# Editing an antibody Fv against a glyoxalase-like protein

The target was a bacterial glyoxalase-like domain-containing protein, possibly a single domain of it. Its site spanned strands and loops bearing aromatic, aliphatic and charged side chains.

Target sequence: MPTHNQIDLVEFPVADDRGLRGARAFYESAFDWTFTDYGEYLDTSDSGTVAGFNAVADDHRQTMPMVVIYVDDLEAARSRVTDAGGTVLHDIYAFPGGRRFHFADPAGNELAVWSA

Starting Fv: VH: EVQLVESGAEVKKPGSSVKVSCKASGDSFSTHAISWVRQAPGQGLEWMGGIIPVLDKTNYAQKFQGRVTITADESTSTAYMELSSLRSEDTAVYYCARAKLYVEHRQVYPYKMDVWGQGTTVTVSS VL: QSALTQPASVSGSLGQSVTISCTGSSSNIGGFKFVSWYQQHPGKAPNLMIYDTNRASGVSNRFSGSKSGNTASLTISGLQAEDEADYYCSSYTSSKKFVFGGGTKLTVL

Predicted complex (target, then binder):
Amino acid sequence: MPTHNQIDLVEFPVADDRGLRGARAFYESAFDWTFTDYGEYLDTSDSGTVAGFNAVADDHRQTMPMVVIYVDDLEAARSRVTDAGGTVLHDIYAFPGGRRFHFADPAGNELAVWSA
Amino acid sequence: EVQLVESGAEVKKPGSSVKVSCKASGDSFSTHAISWVRQAPGQGLEWMGGIIPVLDKTNYAQKFQGRVTITADESTSTAYMELSSLRSEDTAVYYCARAKLYVEHRQVYPYKMDVWGQGTTVTVSS
Amino acid sequence: QSALTQPASVSGSLGQSVTISCTGSSSNIGGFKFVSWYQQHPGKAPNLMIYDTNRASGVSNRFSGSKSGNTASLTISGLQAEDEADYYCSSYTSSKKFVFGGGTKLTVL
């Protein structure tokens, strides 16, 4: 189970299947990473953290590698983010295993927050 | 273009087993789930079970647990469904279908069955 | 008895709209589960029409899907004779199993 208020994974955006194959080849060659191929998503188990490469077309797709934080209560986290000076970039949306939103921190970094 | 081609029709006696194959064309076998869905005459669709080959994970509907075995051979892009202890109620068309995998936050969800085999008629008669 | 409940039949006149419901629980419809809809003509394999709220490739924009709480809905507008078929909803449940609704026969009058 992921832990409240902790980084759960890093998600790398990839434009399409060609980009996905290219990213796989690059990290295999440069860093000896290995991958599990789910079609439009590559998962790696040996990068030292949980990382995924996501080529699924999505209106919420970020442009840079993105840290994803798990929380127990997504609405409470959204309120805490905005109260602390963050800006919601994509408000809460659903996916099969939960919900998530994206925000910019005060330094301008895009992150996501998710809950089951 | 992906197609799923199932083995031919079978006539079986009660108490025997049937094994239906499902061969995927194209290069996407290992990146999808394969499900088996049956349909008795005049009845609805009934999910029997499925396999996610890249994870080597199978799941079965409770109704078929203990009678059904689903396997995959990645080298031939072929999935198999074997149903044992056949009864007349097992007379049906048996479909294989592939489901795309959705991955979010380390969870894998087969979610849409977008390619279906043509169906294999299995008749169980005494 | 299916865990997803659909009406056994619905009917509509040419050019009208119909809605087919699919009711379940938080473990199969609610809680943001993907719900898919399949069309099946007699003697044919099922054909994917809708996954979540998206149309499958090549499916007419007359077909739309929606979900509210534990009920998913398929709406078919501008009914045509070829829409006469059986329609099934399906979901991937919290127990990691697919489930189908019992099916709805659509009759076009």

Binding was never measured; all structures and outcomes were computed. Numbering is sequential along each chain. Binder residues are marked VH or VL, and unmarked residues belong to the target. Each mutant was made from, and compared with, the best design so far, called the incumbent.

## VH Glu104→Trp + VH Tyr109→Thr

The VH Glu104→Trp + VH Tyr109→Thr mutant was predicted to bind about as tightly as the incumbent, which was retained. In CDR-H3, tryptophan reached Trp114 and removed a negative charge near Glu11, but gave up a salt bridge to Arg100. Threonine only grazed Pro96, whereas tyrosine had rested against Pro96 and Gly97. Gains and losses may have cancelled.

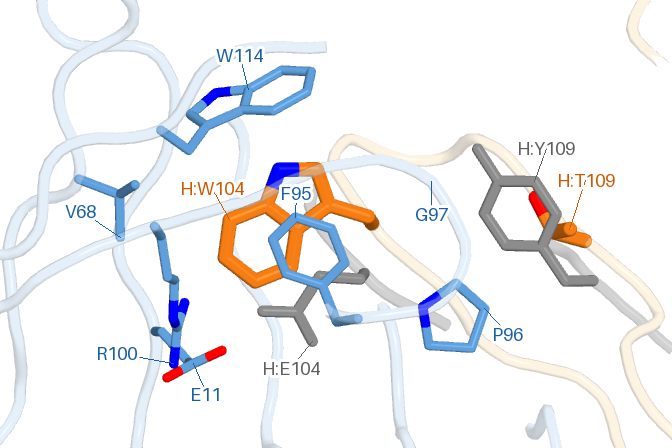
VH Glu104→Trp + VH Tyr109→Thr, with old side chains gray, new ones orange, and target residues including Glu11, Pro96, Arg100 and Trp114 blue. Here and below, any dashes link polar atoms that lie close in one sampled model; the text follows the consensus of the predictions, so the two can differ.

## VH Tyr111→Arg

Swapping in VH Tyr111→Arg left modelled binding much like the incumbent's, and the edit was dropped. Neither side chain at this CDR-H3 position touched the target consistently, which may explain the tolerance.

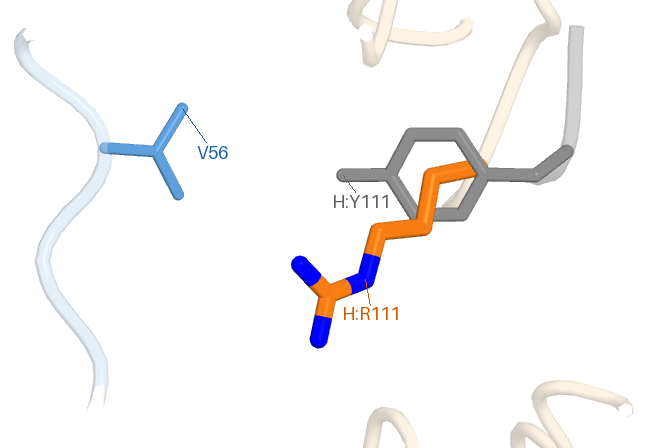
VH Tyr111→Arg, shown with target Val56.

## VH Thr31→Ser + VL Phe34→Pro

With VH Thr31→Ser + VL Phe34→Pro, the binder was expected to bind about as tightly, so the incumbent stood. Serine in CDR-H1 kept contact with Asp37 and Tyr38 but lost Gly39. Proline in CDR-L1 met Pro96, as phenylalanine had. The smaller residues apparently preserved enough of the packing.

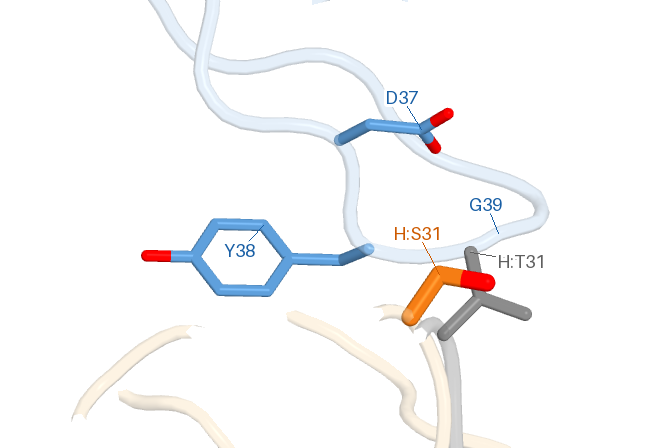
VH Thr31→Ser beside target Asp37, Tyr38 and Gly39.

## VH Thr31→Ser + VH His105→Phe

For the VH Thr31→Ser + VH His105→Phe mutant, predicted binding improved, and both edits were carried forward. The CDR-H3 histidine had occupied a pocket lined by Leu9, Val68, Phe95, Arg100 and Trp114. Phenylalanine lost its hydrogen bond to Arg100 but also reached Ala112, while serine again let go of Gly39. A nonpolar ring may suit this largely hydrophobic pocket better than histidine, but the pose shifted and neither edit was isolated.

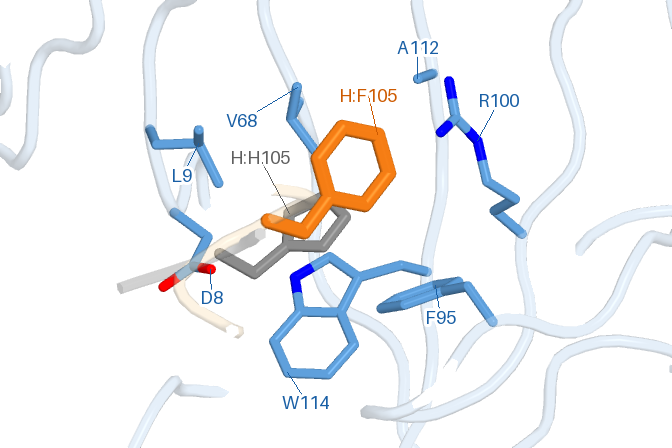
VH His105→Phe among target Leu9, Val68, Phe95, Arg100, Ala112 and Trp114.

## VH Val103→Leu + VH Glu104→Tyr

Compared with the incumbent, VH Val103→Leu + VH Glu104→Tyr produced far looser predicted binding and was discarded. Valine had lain against Tyr38 and Tyr41, and glutamate had touched Phe95 and paired with Arg100. The mutant could not be placed reliably on the target, so no new contacts could explain the decline.

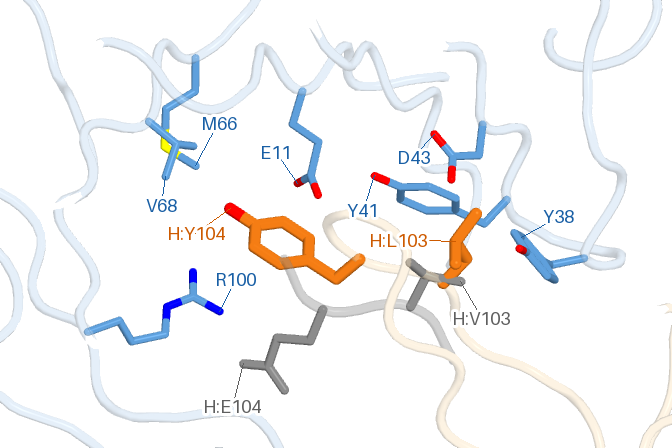
VH Val103→Leu + VH Glu104→Tyr laid onto the earlier design's pose, with target Glu11, Tyr38, Tyr41 and Arg100.

## VH Phe105→Ser

Taken alone, VH Phe105→Ser was predicted to tighten binding, and this mutant became the incumbent. Serine gave up Leu9, Val68 and Ala112, kept Phe95 and Trp114, and restored the hydrogen bond to Arg100. VH Arg106 now reached Leu9, and VH Gln107 reached Phe95. A small polar residue may have engaged Arg100 while letting its neighbours settle closer.

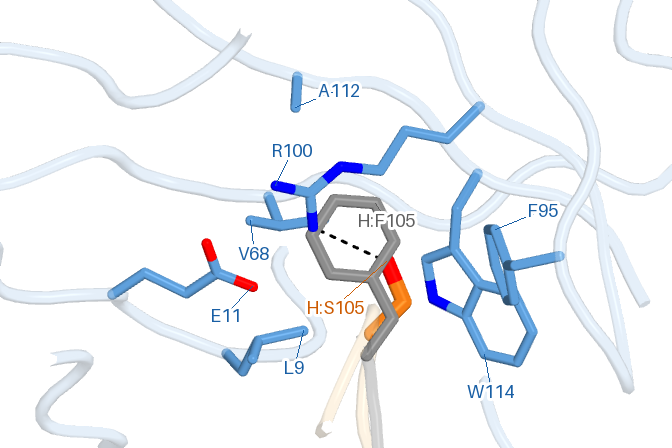
VH Phe105→Ser with target Leu9, Val68, Phe95, Arg100 and Trp114.

## VH Ser105→Tyr

Swapping in VH Ser105→Tyr gave a weaker predicted binder, so serine stayed. Tyrosine extended to Leu9 and Val68 and still hydrogen-bonded to Arg100, but VH Arg106 lost Leu9 and VH Gln107 lost Phe95. This suggested that leaving room for the neighbouring residues mattered more than filling the pocket.

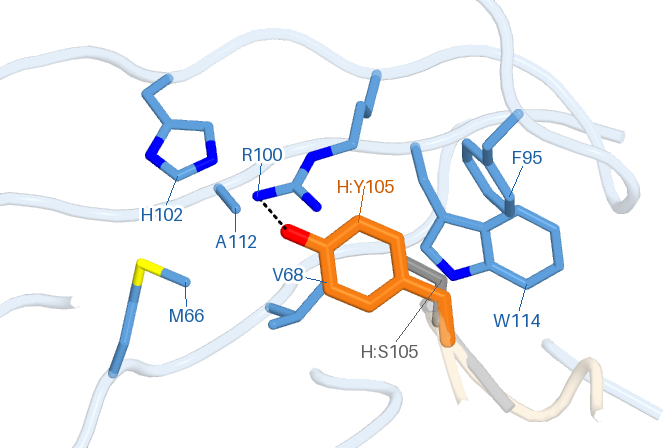
VH Ser105→Tyr with target Val68, Phe95, Arg100 and Trp114.

## VH Val54→Ile

With VH Val54→Ile, the binder was expected to bind more tightly, and the edit was kept. In CDR-H2, valine had touched Tyr38; isoleucine held that contact and added Thr36, although VH Ser31 lost Asp37. The extra carbon probably extended nonpolar packing along this target loop.

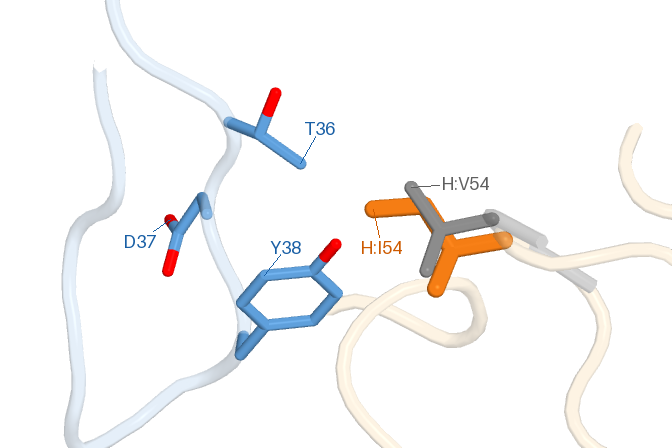
VH Val54→Ile beside target Thr36, Asp37 and Tyr38.

## VH Val108→Phe

For the VH Val108→Phe mutant, computed binding deteriorated, and valine was retained. The new CDR-H3 ring added Tyr41 to the existing Tyr38 contact, and polar contacts formed elsewhere. However, VH Ile54 lost Thr36, VH Val103 lost Tyr38, VH Ser105 lost Phe95, and VH Glu104 approached the like-charged Asp58. The bulk seemed to disturb the surrounding fit.

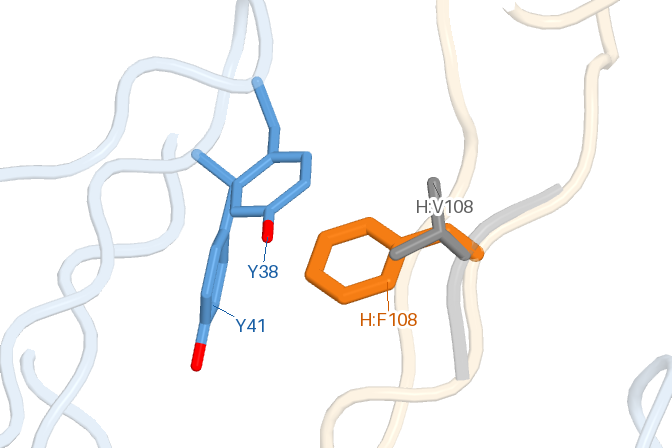
VH Val108→Phe beside target Tyr38 and Tyr41.

## VH Glu104→Leu + VL Phe32→Glu

Relative to the incumbent, VH Glu104→Leu + VL Phe32→Glu produced roughly equivalent predicted binding and was not adopted. By now, VH Glu104 had a hydrogen bond to Tyr93 as well as its Arg100 salt bridge. Leucine lost these and lay against Leu9, Phe95 and Trp114. In CDR-L1, glutamate met Arg99, whereas phenylalanine had covered Ala94, Phe95 and Pro96. The pose shifted, apparently exchanging contacts of similar worth.

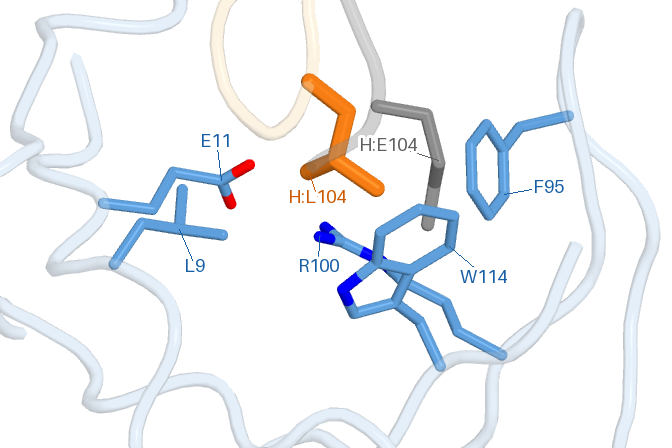
VH Glu104→Leu, with the old binder laid onto the new pose, near target Leu9, Phe95, Arg100 and Trp114.

## VH Ser105→Phe + VL Asn54→Arg

The VH Ser105→Phe + VL Asn54→Arg mutant was predicted to bind less tightly than the incumbent and was set aside. Phenylalanine refilled the pocket, reaching Met66, but lacked serine's hydrogen bond to Arg100, and VH Glu104 lost Tyr93. In CDR-L2, where asparagine had only brushed Ala57, arginine rested against it and formed a salt bridge with Asp59. The result fitted the earlier preference for serine, leaving arginine's own effect unresolved.

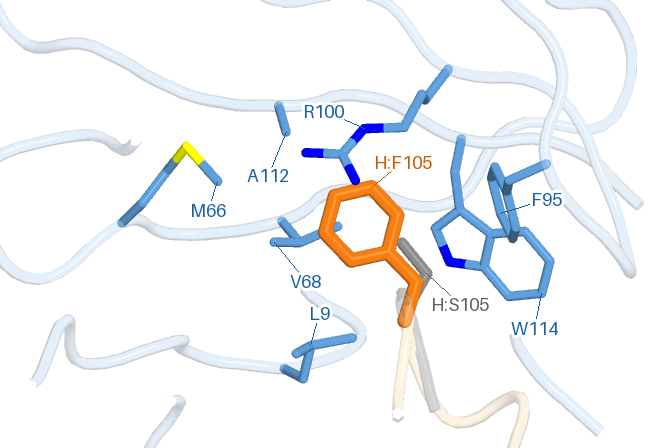
VH Ser105→Phe with target Leu9, Met66, Val68, Phe95, Arg100 and Trp114.

## VH Ser105→Lys

Swapping in VH Ser105→Lys gave a much weaker modelled binder, which was rejected. Lysine formed a salt bridge with Asp8 and reached Leu9 and Val68, but the Arg100 hydrogen bond disappeared and VH Arg106 lost Leu9. Placing a long, positive side chain among hydrophobic residues near Arg100 probably cost more than the salt bridge returned.

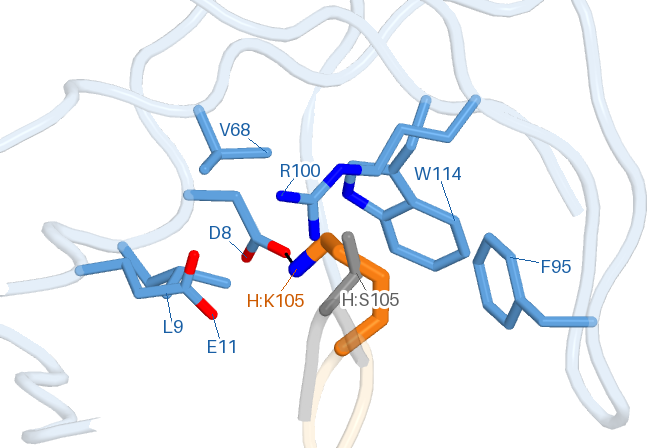
VH Ser105→Lys with target Asp8, Leu9, Val68, Phe95, Arg100 and Trp114.

## VH Ser105→Phe + VL Phe32→Gly

With VH Ser105→Phe + VL Phe32→Gly, the binder was expected to bind far less tightly, and neither edit was kept. Phenylalanine again traded the Arg100 hydrogen bond for pocket contacts, while glycine scarcely reached Ala94, Phe95 and Pro96. Hydrogen bonds from VH Tyr102 to Asp58 and VH Glu104 to Tyr93 also vanished. Removing the VL ring may have compounded the cost of replacing serine.

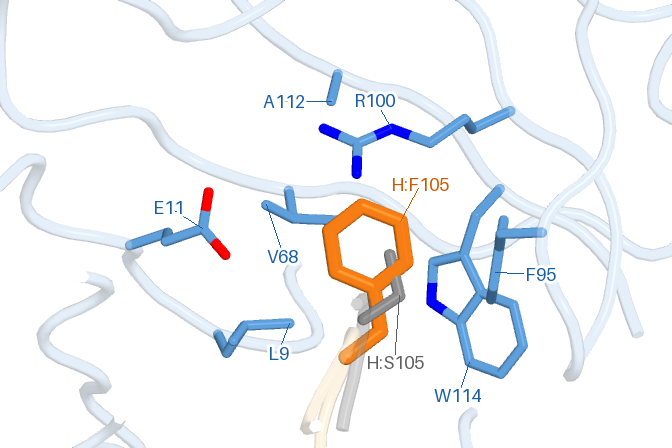
VH Ser105→Phe with target Leu9, Glu11, Val68, Phe95, Arg100 and Trp114.

## VH Glu104→Leu + VL Lys33→Ile

For the VH Glu104→Leu + VL Lys33→Ile mutant, predicted binding improved, and both edits were carried forward. Leucine stayed against Phe95 and Arg100 without glutamate's salt bridge or its hydrogen bond to Tyr93. In CDR-L1, lysine had paired with Asp58, whereas isoleucine made no lasting contact. These losses did not explain the gain, though burying fewer charges may have lowered the cost of shedding water. Neither edit was tested alone.

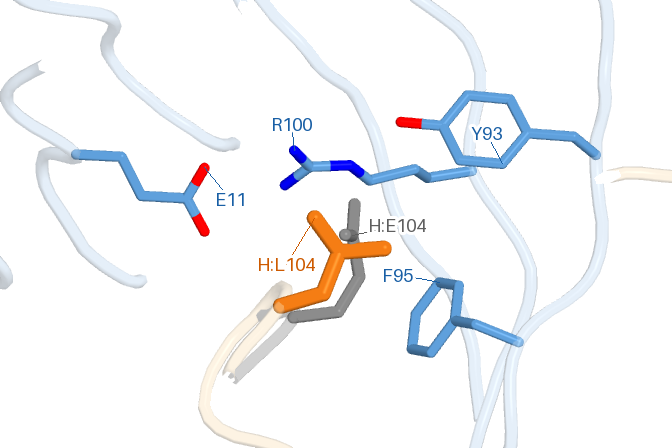
VH Glu104→Leu with target Glu11, Tyr93, Phe95 and Arg100.

## VH Leu104→Asp + VH Arg106→Phe

Against the incumbent, VH Leu104→Asp + VH Arg106→Phe produced far looser computed binding and was discarded. The edits removed the leucine beside Phe95 and Arg100, and the arginine that paired with Asp8 and touched Leu9 and Val50. Those losses were plausible causes, but the mutant's binding position was too uncertain to interpret.

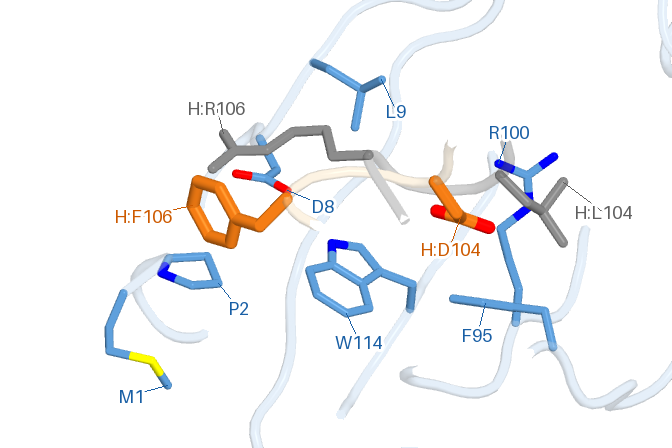
VH Leu104→Asp + VH Arg106→Phe with target Asp8, Leu9, Phe95, Arg100 and Trp114.

## The final design and the target's preferences

The best design carried VH Thr31→Ser + VH Val54→Ile + VH Glu104→Leu + VH His105→Ser + VL Lys33→Ile. It was predicted to bind far better than the starting Fv, with a confidently modelled interface.

Final Fv: VH: EVQLVESGAEVKKPGSSVKVSCKASGDSFSSHAISWVRQAPGQGLEWMGGIIPILDKTNYAQKFQGRVTITADESTSTAYMELSSLRSEDTAVYYCARAKLYVLSRQVYPYKMDVWGQGTTVTVSS VL: QSALTQPASVSGSLGQSVTISCTGSSSNIGGFIFVSWYQQHPGKAPNLMIYDTNRASGVSNRFSGSKSGNTASLTISGLQAEDEADYYCSSYTSSKKFVFGGGTKLTVL

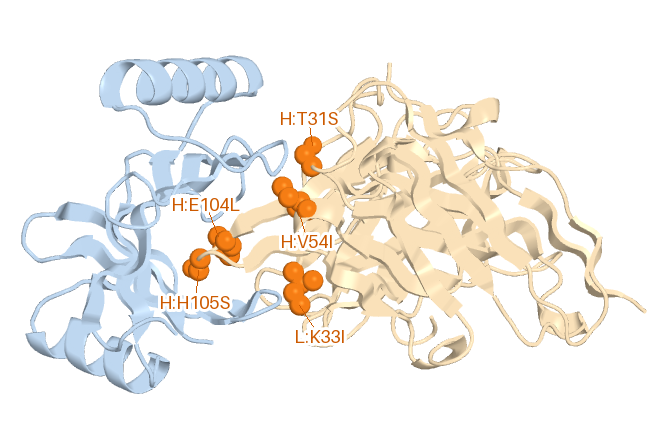
The whole final complex, with the target pale blue, the binder pale orange, and side chains that differ from the start as orange spheres.

The predictions favored an interface carried mainly by CDR-H3. Aliphatic side chains, namely VH Ile54, VH Leu55, VH Leu101, VH Val103 and VH Val108, gathered around Tyr38. The surface around Phe95 and Pro96 was covered by VH Leu104, VH Gln107 and the rings of VH Tyr109, VL Phe32 and VL Tyr92. Polar links joined VH Arg106 to Asp8, VH Tyr102 to Asp58 and VH Tyr111 to Glu40.

The clearest predicted preferences came from single edits: isoleucine at VH 54, compact valine at VH 108, and small, hydrogen-bonding serine at VH 105, facing Arg100. Leucine at VH 104 was favored only in combination with VL Ile33.

The predictions disfavored rings or lysine in place of VH Ser105, and phenylalanine at VH 108. Paired edits also argued, less directly, for preserving VH Val103, VH Arg106 and the bulk of VL Phe32. Overall, they favored side chains that left room for their neighbours to pack, and a fuller pocket or an added salt bridge did not ensure tighter predicted binding.